# A helical minibinder against nucleoside 2-deoxyribosyltransferase

The target is nucleoside 2-deoxyribosyltransferase from Lapidilactobacillus: MIFVVKVYLAGPFFDKFGIEARRVAQVKAVLSCNETVDTIFSPKDEDVTDPVISQLTFMSAEWQQAVFEHDLEGLLAADVLVVIADSETNMNGSDDGTAFEVGYWYAMNQVQQQANGATPKPVVLLAQSTDKLNLMLAKATTYFTQNLLDLRRLDFNQIPQRDFVGEVN

The starting binder has 65 residues: SAKTLRWIGEALEALGKVILAFNIIMNSNEDDPEFKEYLRKEMIKDIKNMQQLIKELIEEYKREQ

Backbone model:
């Protein structure tokens, strides 16, 4: 039986120059070409195309609740969390939404490990720079890379340990 | 295979988004030349990465024929 992996793609969404949207598109394309990756949940793309969310008034209370629940459902359904830890200008710290998703992922895996001995689901982190990575993201990472094309070749069924090496904040 | 052709199409679409973002940066009124040069170098790297991905997929398609 061949296992195929569901990926949740977390990343910052800054828009001054469209740099982060570009980065998400690149990572999604590379992951789509990885034979061990079955599906990719990217909140930005999945929220826009969801038939329930798309019928709600943008930024209404109902829209906000539906987006939150939809993203958490995607996160809980995933086998691997892929994190884009880049910022548009290095002026901002980590993206708050990405940090929340990594924290939630980590906590749920700890609960599952304590309850039934399950192996924690991995976190794959991609960053352009090794300067000033958020300490919590760095420590939550299973496999760190600066090279986008590593994600094309990585076996998502057997993600090795490769720690972040660089400056944290 | 049809799957490989679909992957090539997806990579080409992503490359288009990179080129569009590059165009936006190079035509921006940003006043910091060091920041703009940093972004230019990163966008060139992104273009090369997408070109490499497309090349590998085309080679895979040729091997399947």
């Amino acid at each position: 039986m061949i296992f195929v992996v569901k990926v949740y793609l977390a990343g910052p969404f800054f828009d001054k120059f469209g740099i982060e949207a570009r980065r998400v598109a690149q990572v999604k394309a590379v992951l789509s070409c990885n034979e061990t990756v079955d599906t990719i949940f990217s909140p930005k793309d999945e929220d826009v195309t969801d038939p329930v969310i798309s019928q709600l008034t943008f930024m209404s209370a109902e829209w906000q609740q539906a987006v939150f629940e939809h993203d958490l459902e995607g996160l809980l359904a995933a086998d691997v969390l892929v994190v884009i830890a880049d910022s548009e200008t290095n002026m901002n710290g980590s993206d708050d939404g990405t940090a929340f998703e990594v924290g939630y992922w980590y906590a749920m895996n700890q609960v599952q490990q304590q309850a039934n001995g399950a192996t924690p689901k991995p976190v794959v982190l991609l960053a352009q720079s090794t300067d000033k990575l958020n300490l919590m993201l760095a420590k939550a990472t299973t496999y760190f890379t600066q090279n986008l094309l590593d994600l094309r070749r990585l076996d998502f069924n057997q993600i090795p340990q490769r720690d972040f090496v660089g400056e944290v904040n | 295979s049809a799957k490989t052709l679909r992957w090539i199409g997806e990579a080409l679409e992503a490359l288009g988004k990179v080129i569009l973002a590059f165009n936006i940066i190079m035509n921006s009124n940003e006043d910091d030349p060091e920041f703009k040069e940093y972004l230019r170098k990163e966008m060139i790297k992104d273009i090369k990465n997408m070109q490499q991905l497309i090349k590998e997929l085309i080679e895979e398609y040729k091997r399947e024929q």

The binder is two helices joined by a loop. They lie along a target helix running from about Ile19 to Cys33, which presents Arg22, Gln26 and the small side chains of Ala21, Ala25 and Ala29. A target loop carrying Phe17 precedes this helix. Flanking it are target loops bearing Glu88, Asn92 and Gln128, and a helical stretch from Leu148 to Arg153.

All structures and outcomes here come from computation, not from measurement. Each variant makes one substitution in the parent, the best binder so far, and is carried forward only if it improves on that parent.

## Along the two binder helices

The first variant has leucine in place of Ala11, a residue on the first helix that only grazes target Ala29. Following this substitution, the binder is predicted to bind much more weakly. The variant has no reliable bound pose, so its contacts cannot be read, though leucine may need more room than the gap between the helices allows.

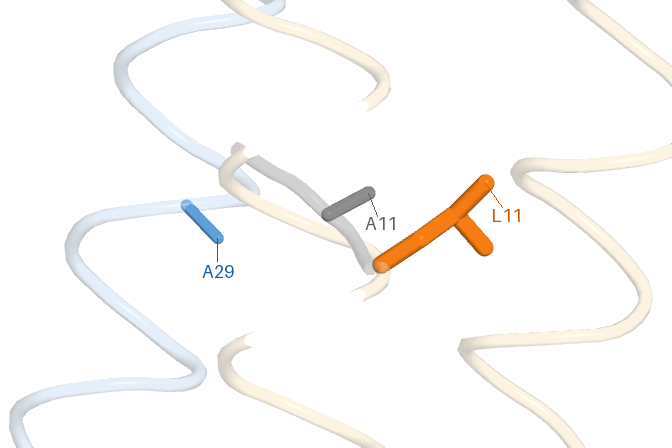
Leucine (orange) in place of binder Ala11 (gray), with target Ala29 (blue) and the variant laid onto the parent's pose. Here and below, any dashes link polar atoms that lie close in one sampled model; some don't hold up in repeat predictions, and the text doesn't count them.

Further along that helix, arginine goes in place of Lys17, which just reaches target Ala25. With the parent as the baseline, this sharply lowers predicted affinity. Again the complex cannot be modelled with confidence. Keeping the positive charge is apparently not enough, but no dependable contacts explain the loss.

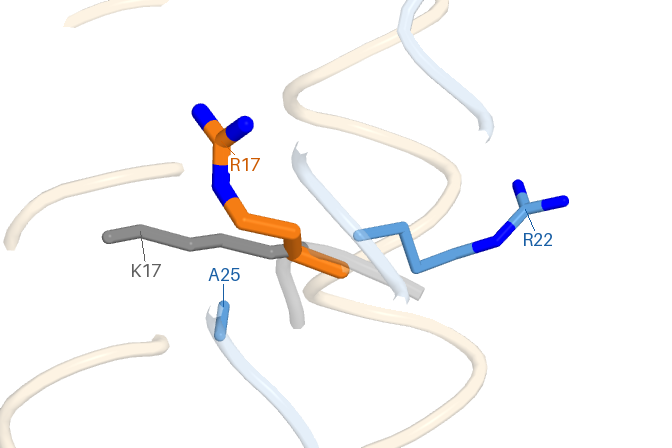
Arginine in place of binder Lys17, with target Arg22 and Ala25.

On the second helix comes tryptophan in place of Asn49, which rests against target Leu148. The prediction is that this probably impairs binding severely. No trustworthy pose emerges, so it is only a guess that the bulky indole cannot fit where a small amide sits.

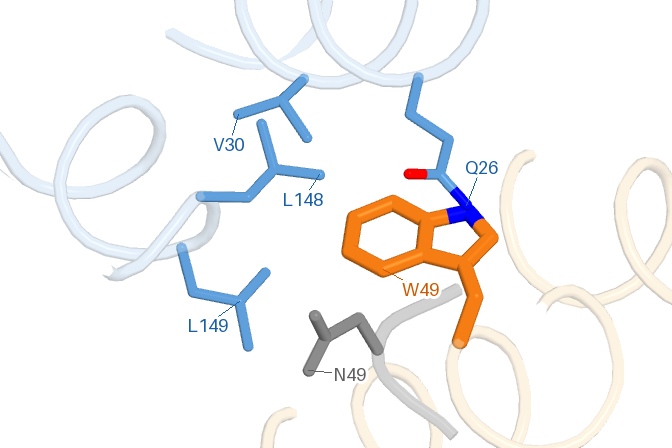
Tryptophan in place of binder Asn49, with target Gln26, Val30, Leu148 and Leu149.

Near the end of that helix, tyrosine goes in place of Leu57, which lies against target Cys33. After this substitution, the computed affinity is far lower. The binder's placement is uncertain here too. A longer, rigid ring with a polar tip may be a poor match for the space that leucine fills.

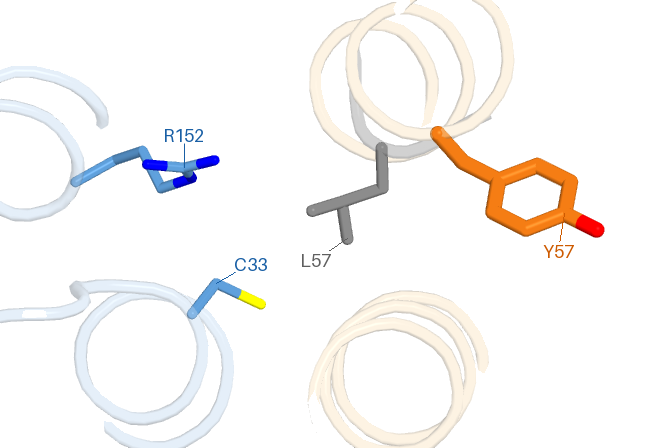
Tyrosine in place of binder Leu57, laid onto the parent's pose, with target Cys33 and Arg152.

Back on the first helix, phenylalanine goes in place of Lys17, the residue that skims target Ala25. Following this substitution, the binder is predicted to bind much more strongly, and the variant becomes the parent. The ring lies across target Ala21, Arg22 and Ala25, where the alanine methyls and the arginine's aliphatic stem plausibly form a nonpolar shelf. Elsewhere, binder Lys3 gains a salt bridge to target Glu35, and binder Tyr38 meets target Glu88.

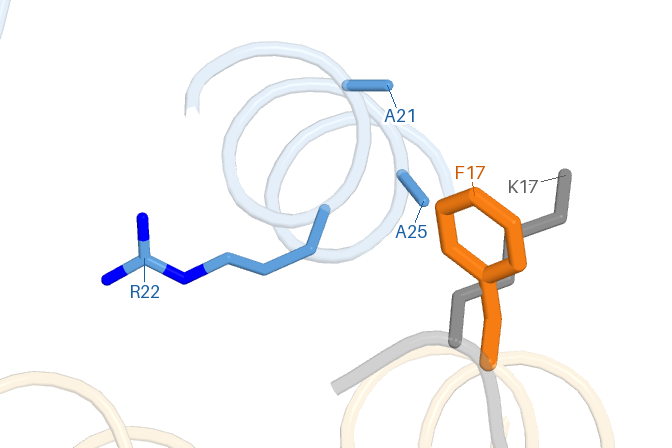
Phenylalanine in place of binder Lys17, with target Ala21, Arg22 and Ala25.

## The central helix and its neighbouring target loops

Next is arginine in place of Phe35, which sits early in the second helix against target Ile19 and Glu88. Relative to the parent, this lowers predicted affinity. The arginine hydrogen-bonds to the backbone of target Glu88, but that seems a poor exchange for the ring's nonpolar packing.

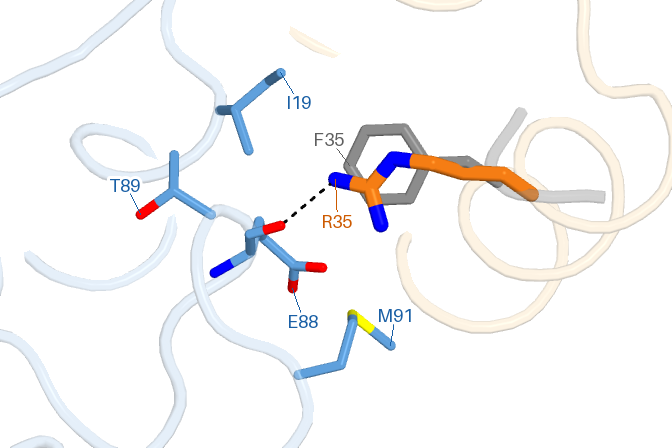
Arginine in place of binder Phe35, with target Ile19, Glu88, Thr89 and Met91.

Glutamate in place of Asp46 lengthens a side chain that forms a salt bridge with target Arg22 and a hydrogen bond with target Gln26. This is expected to impair binding greatly. The glutamate keeps both partners and even reaches target Arg23, so its own contacts do not explain the result. The extra methylene may displace the binder, since binder Phe17 loses target Ala21 and binder Tyr38 loses its hydrogen bond to target Asn92.

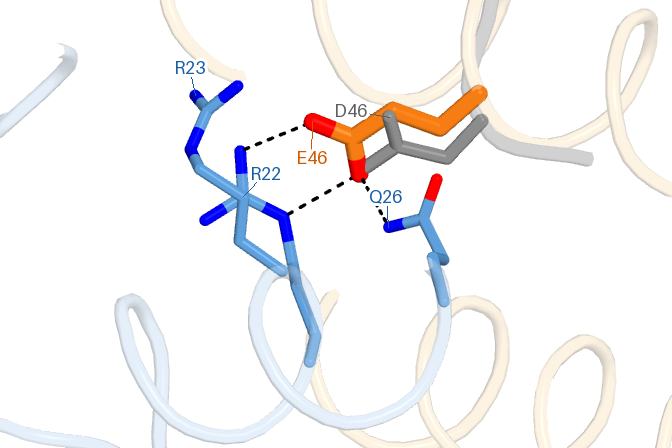
Glutamate in place of binder Asp46, with target Arg22, Arg23 and Gln26.

Another variant has asparagine in place of Tyr38, which leans on target Glu88 and hydrogen-bonds to target Asn92 and Gln128. After this substitution, the modelled affinity is much lower. Asparagine makes no lasting contact with the target. Although its amide can form hydrogen bonds, it is presumably too short to reach these loops.

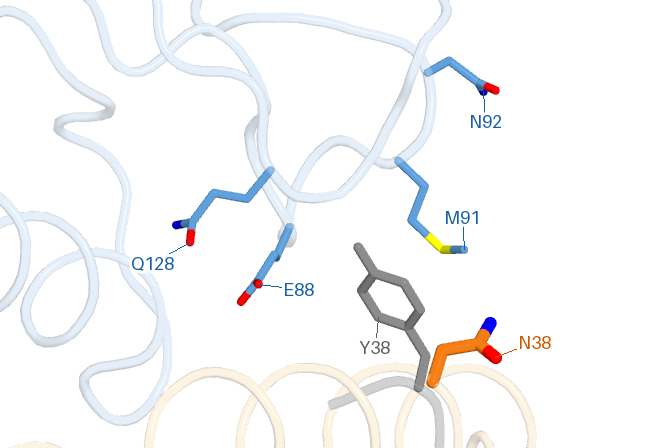
Asparagine in place of binder Tyr38, with target Glu88, Met91, Asn92 and Gln128.

On the first helix, tryptophan goes in place of Ala14, which lightly brushes target Ala25 and Ala29. Following this substitution, the binder is predicted to bind far more weakly. The indole settles on both alanines, but binder Phe17 loses its hold on target Ala21, Arg22 and Ala25. The added bulk seems to cost more valuable packing one turn away.

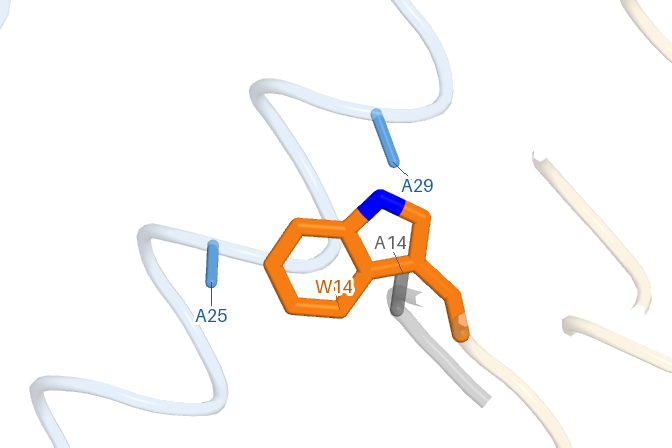
Tryptophan in place of binder Ala14, with target Ala25 and Ala29.

Leucine in place of Glu42 changes a residue on the second helix that hydrogen-bonds to target Gln128 while sitting near the like charge of target Glu88. Against the parent, this lowers computed affinity by a wide margin. Leucine packs against both residues, but binder Asp46 loses its hydrogen bond to target Gln26 and now lies near target Glu88. These polar surroundings may need a side chain that can hydrogen-bond.

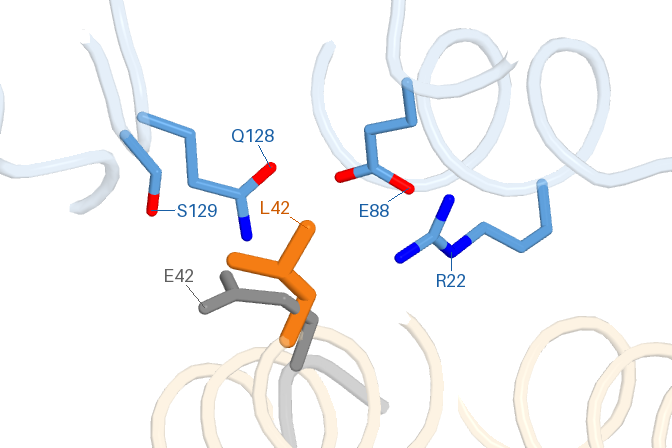
Leucine in place of binder Glu42, with target Arg22, Glu88, Gln128 and Ser129.

Isoleucine in place of Ala14 returns to the methyl group beside target Ala25 and Ala29. As modelled, this probably impairs binding severely. Isoleucine contacts target Ala25 and Gln26, while binder Phe17, Ala21 and Ile24 each lose some packing. As with tryptophan, a larger side chain here appears to lever the first helix out of position.

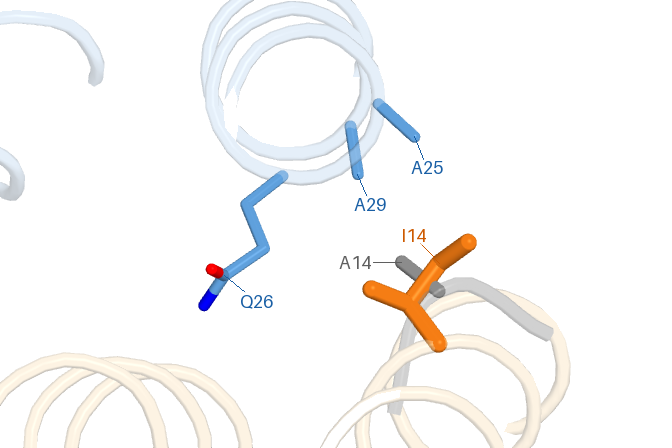
Isoleucine in place of binder Ala14, with target Ala25, Gln26 and Ala29.

On the second helix, phenylalanine goes in place of Met43, which makes only glancing contact with target Arg22. After this substitution, the predicted affinity is lower. The ring does pack against that arginine, but binder Ala21 loses it, and binder Phe35 and Leu39 lose target Glu88. Flexible methionine may accommodate its neighbours better than a rigid ring can.

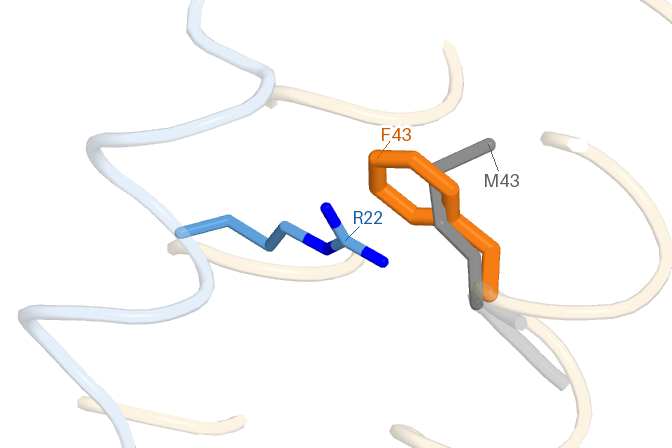
Phenylalanine in place of binder Met43, with target Arg22.

Glutamate in place of Asn49 puts a charge on a residue that, in this parent, just brushes target Leu148 and Leu149. Following this substitution, the binder is expected to bind much more weakly. The glutamate pairs with target Arg23 and rests on target Leu148, while the hydrogen bond between binder Asp46 and target Gln26 gives way to one involving backbone. The added acid may disturb the polar network around binder Asp46.

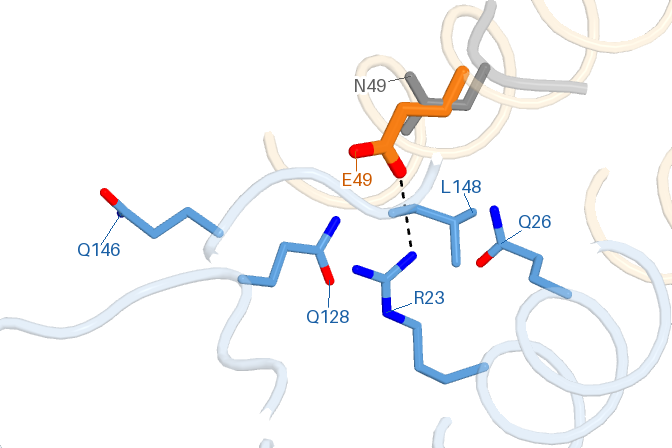
Glutamate in place of binder Asn49, with target Arg23, Gln26, Gln128, Gln146 and Leu148.

On the first helix, isoleucine goes in place of Glu10, which grazes target Ala29 and Ser32. With the parent as the baseline, this raises predicted affinity, and the substitution is carried forward alongside binder Phe17. Isoleucine packs against target Ala29, Ser32 and Cys33. These small, uncharged residues probably suit a hydrocarbon better than a carboxylate that prefers to stay in water.

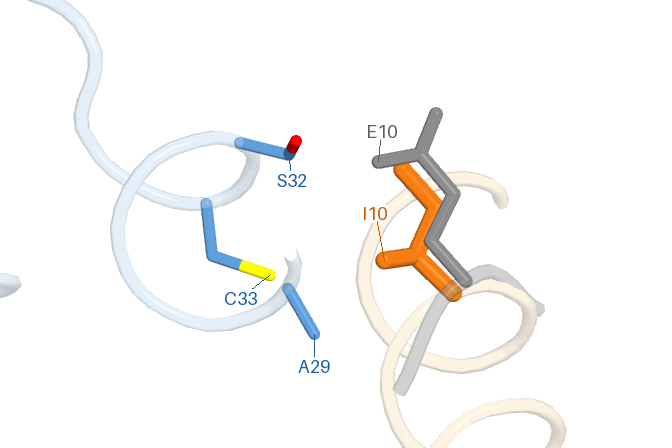
Isoleucine in place of binder Glu10, with target Ala29, Ser32 and Cys33.

Then comes threonine in place of Tyr38, which now lies against target Glu88 and hydrogen-bonds to target Asn92. This is predicted to impair binding greatly. Threonine finds no stable partner, and new hydrogen bonds from binder Lys45 and Asn49 to target Gln128 do not compensate. Together with the asparagine variant, this suggests that the position needs tyrosine's reach and ring surface.

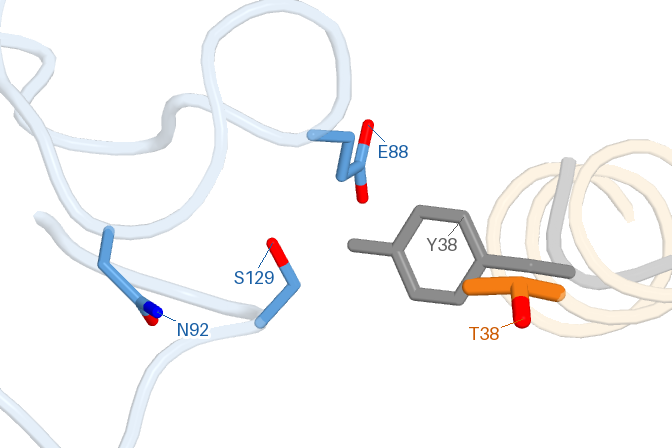
Threonine in place of binder Tyr38, with target Glu88, Asn92 and Ser129.

## The binder's loop and the helices on either side

In the connecting loop, isoleucine goes in place of Asp31, which has no persistent contact with the target. After this substitution, the computed affinity is higher, and the variant becomes the parent. The isoleucine packs against target Phe17, and binder Glu30 also gains contact with that ring. A nonpolar side chain here likely helps the loop close around the aromatic surface.

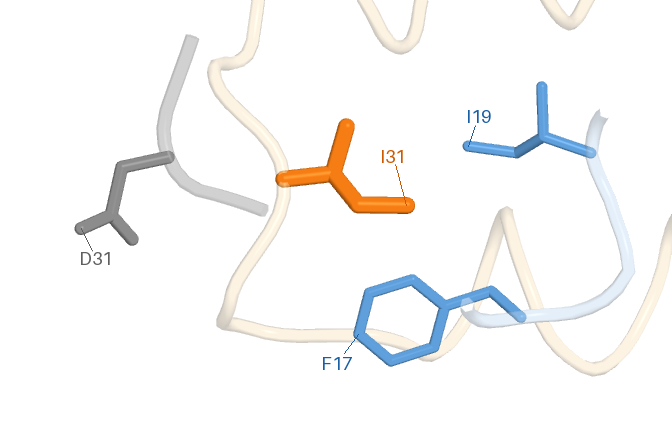
Isoleucine in place of binder Asp31, with target Phe17 and Ile19 and the old binder laid onto the new pose.

At the same position, the next variant has arginine in place of Ile31, the residue now touching target Phe17. Following this substitution, the binder is predicted to bind more weakly. Arginine holds no steady contact, and binder Glu30 loses the ring as well. Neither aspartate nor arginine engages the target here, which points to hydrophobic packing as isoleucine's advantage.

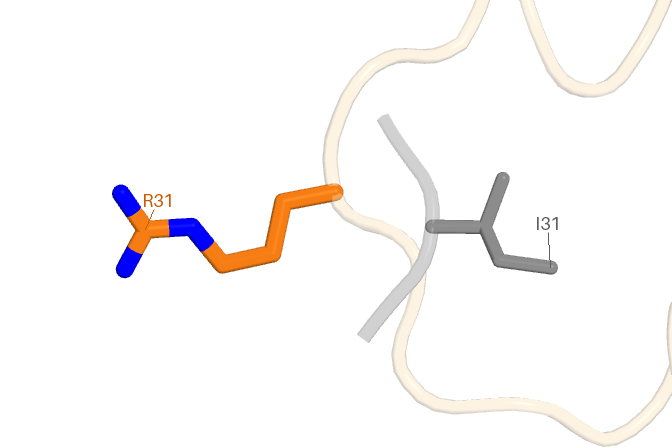
Arginine in place of binder Ile31, with the old binder laid onto the new pose and no target residue near enough to draw.

On the second helix, arginine in place of Glu42 reverses the charge that sits near target Glu88. Compared with the parent, this keeps predicted affinity at about baseline, so glutamate stays. The arginine forms salt bridges with target Asp86 and Glu88 and hydrogen bonds with target Asn92 and Ser129. However, it approaches the like charge of target Arg23, and binder Tyr38 and Asp46 lose hydrogen bonds to target Gln128 and Gln26, respectively. The gains and losses may simply cancel.

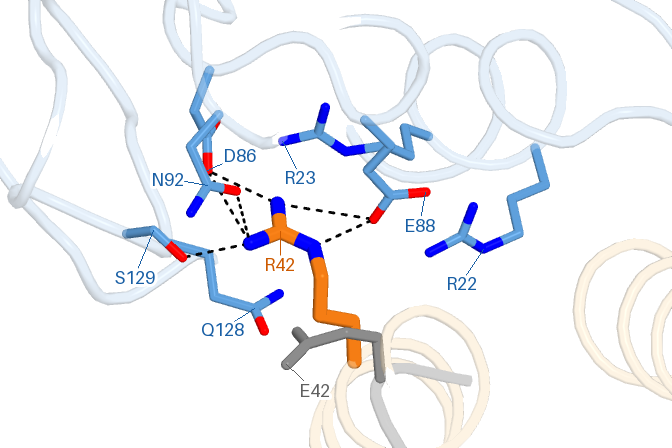
Arginine in place of binder Glu42, with target Arg22, Arg23, Asp86, Glu88, Asn92, Gln128 and Ser129.

On the first helix, valine goes in place of binder Ala21, which rests against target Arg22. By the prediction, this probably makes little difference to binding, and the parent is kept. Valine retains the arginine contact and adds target Gly18, while binder Ile25 loses target Phe17, in what looks like an even trade.

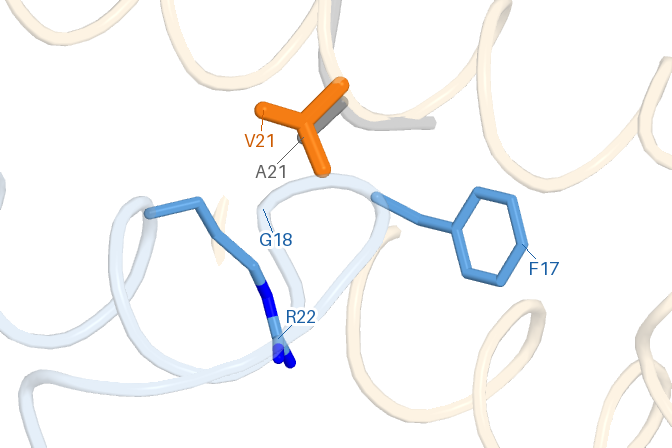
Valine in place of binder Ala21, with target Phe17, Gly18 and Arg22.

## The interface as a whole

The best design has isoleucine in place of Glu10, phenylalanine in place of Lys17 and isoleucine in place of Asp31. Its interface is modelled with confidence, and it is predicted to bind far more strongly than the starting binder.

Its sequence is: SAKTLRWIGIALEALGFVILAFNIIMNSNEIDPEFKEYLRKEMIKDIKNMQQLIKELIEEYKREQ

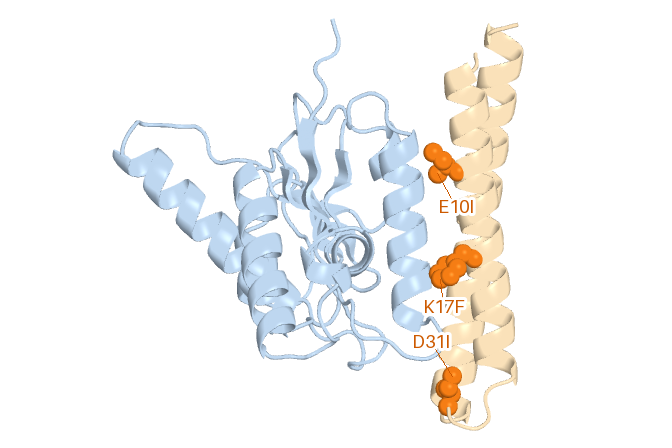
The final complex, with the target pale blue, the binder pale orange and the substituted side chains Ile10, Phe17 and Ile31 as orange spheres.

The predictions favor nonpolar side chains on the target's accessible nonpolar patches. That means an aromatic ring at binder position 17 over target Ala21, Arg22 and Ala25, and branched aliphatic residues at position 10, against target Ala29 and Ser32, and position 31, against target Phe17.

On the second helix they favor phenylalanine at 35 against target Ile19, tyrosine at 38 reaching target Glu88, Asn92 and Gln128, and flexible methionine at 43. Position 46 does better with the shorter acid, aspartate, paired with target Arg22 and Gln26. Position 42 accepts a long side chain of either charge. Salt bridges from binder Lys3, Glu56 and Glu60 to target Glu35, Arg153 and Arg152, respectively, border the site, though no variant tests them.

In the binder, the predictions argue against bulky replacements for Ala11 and Ala14, arginine at 17, 31 or 35, short polar residues at 38, and leucine at 42. They also disfavor phenylalanine at 43, glutamate at 46, tryptophan or glutamate at 49, and tyrosine at 57. Several of these add contacts of their own while their neighbours lose others, so the favored side chain is one that covers target surface without unseating the main contacts around it.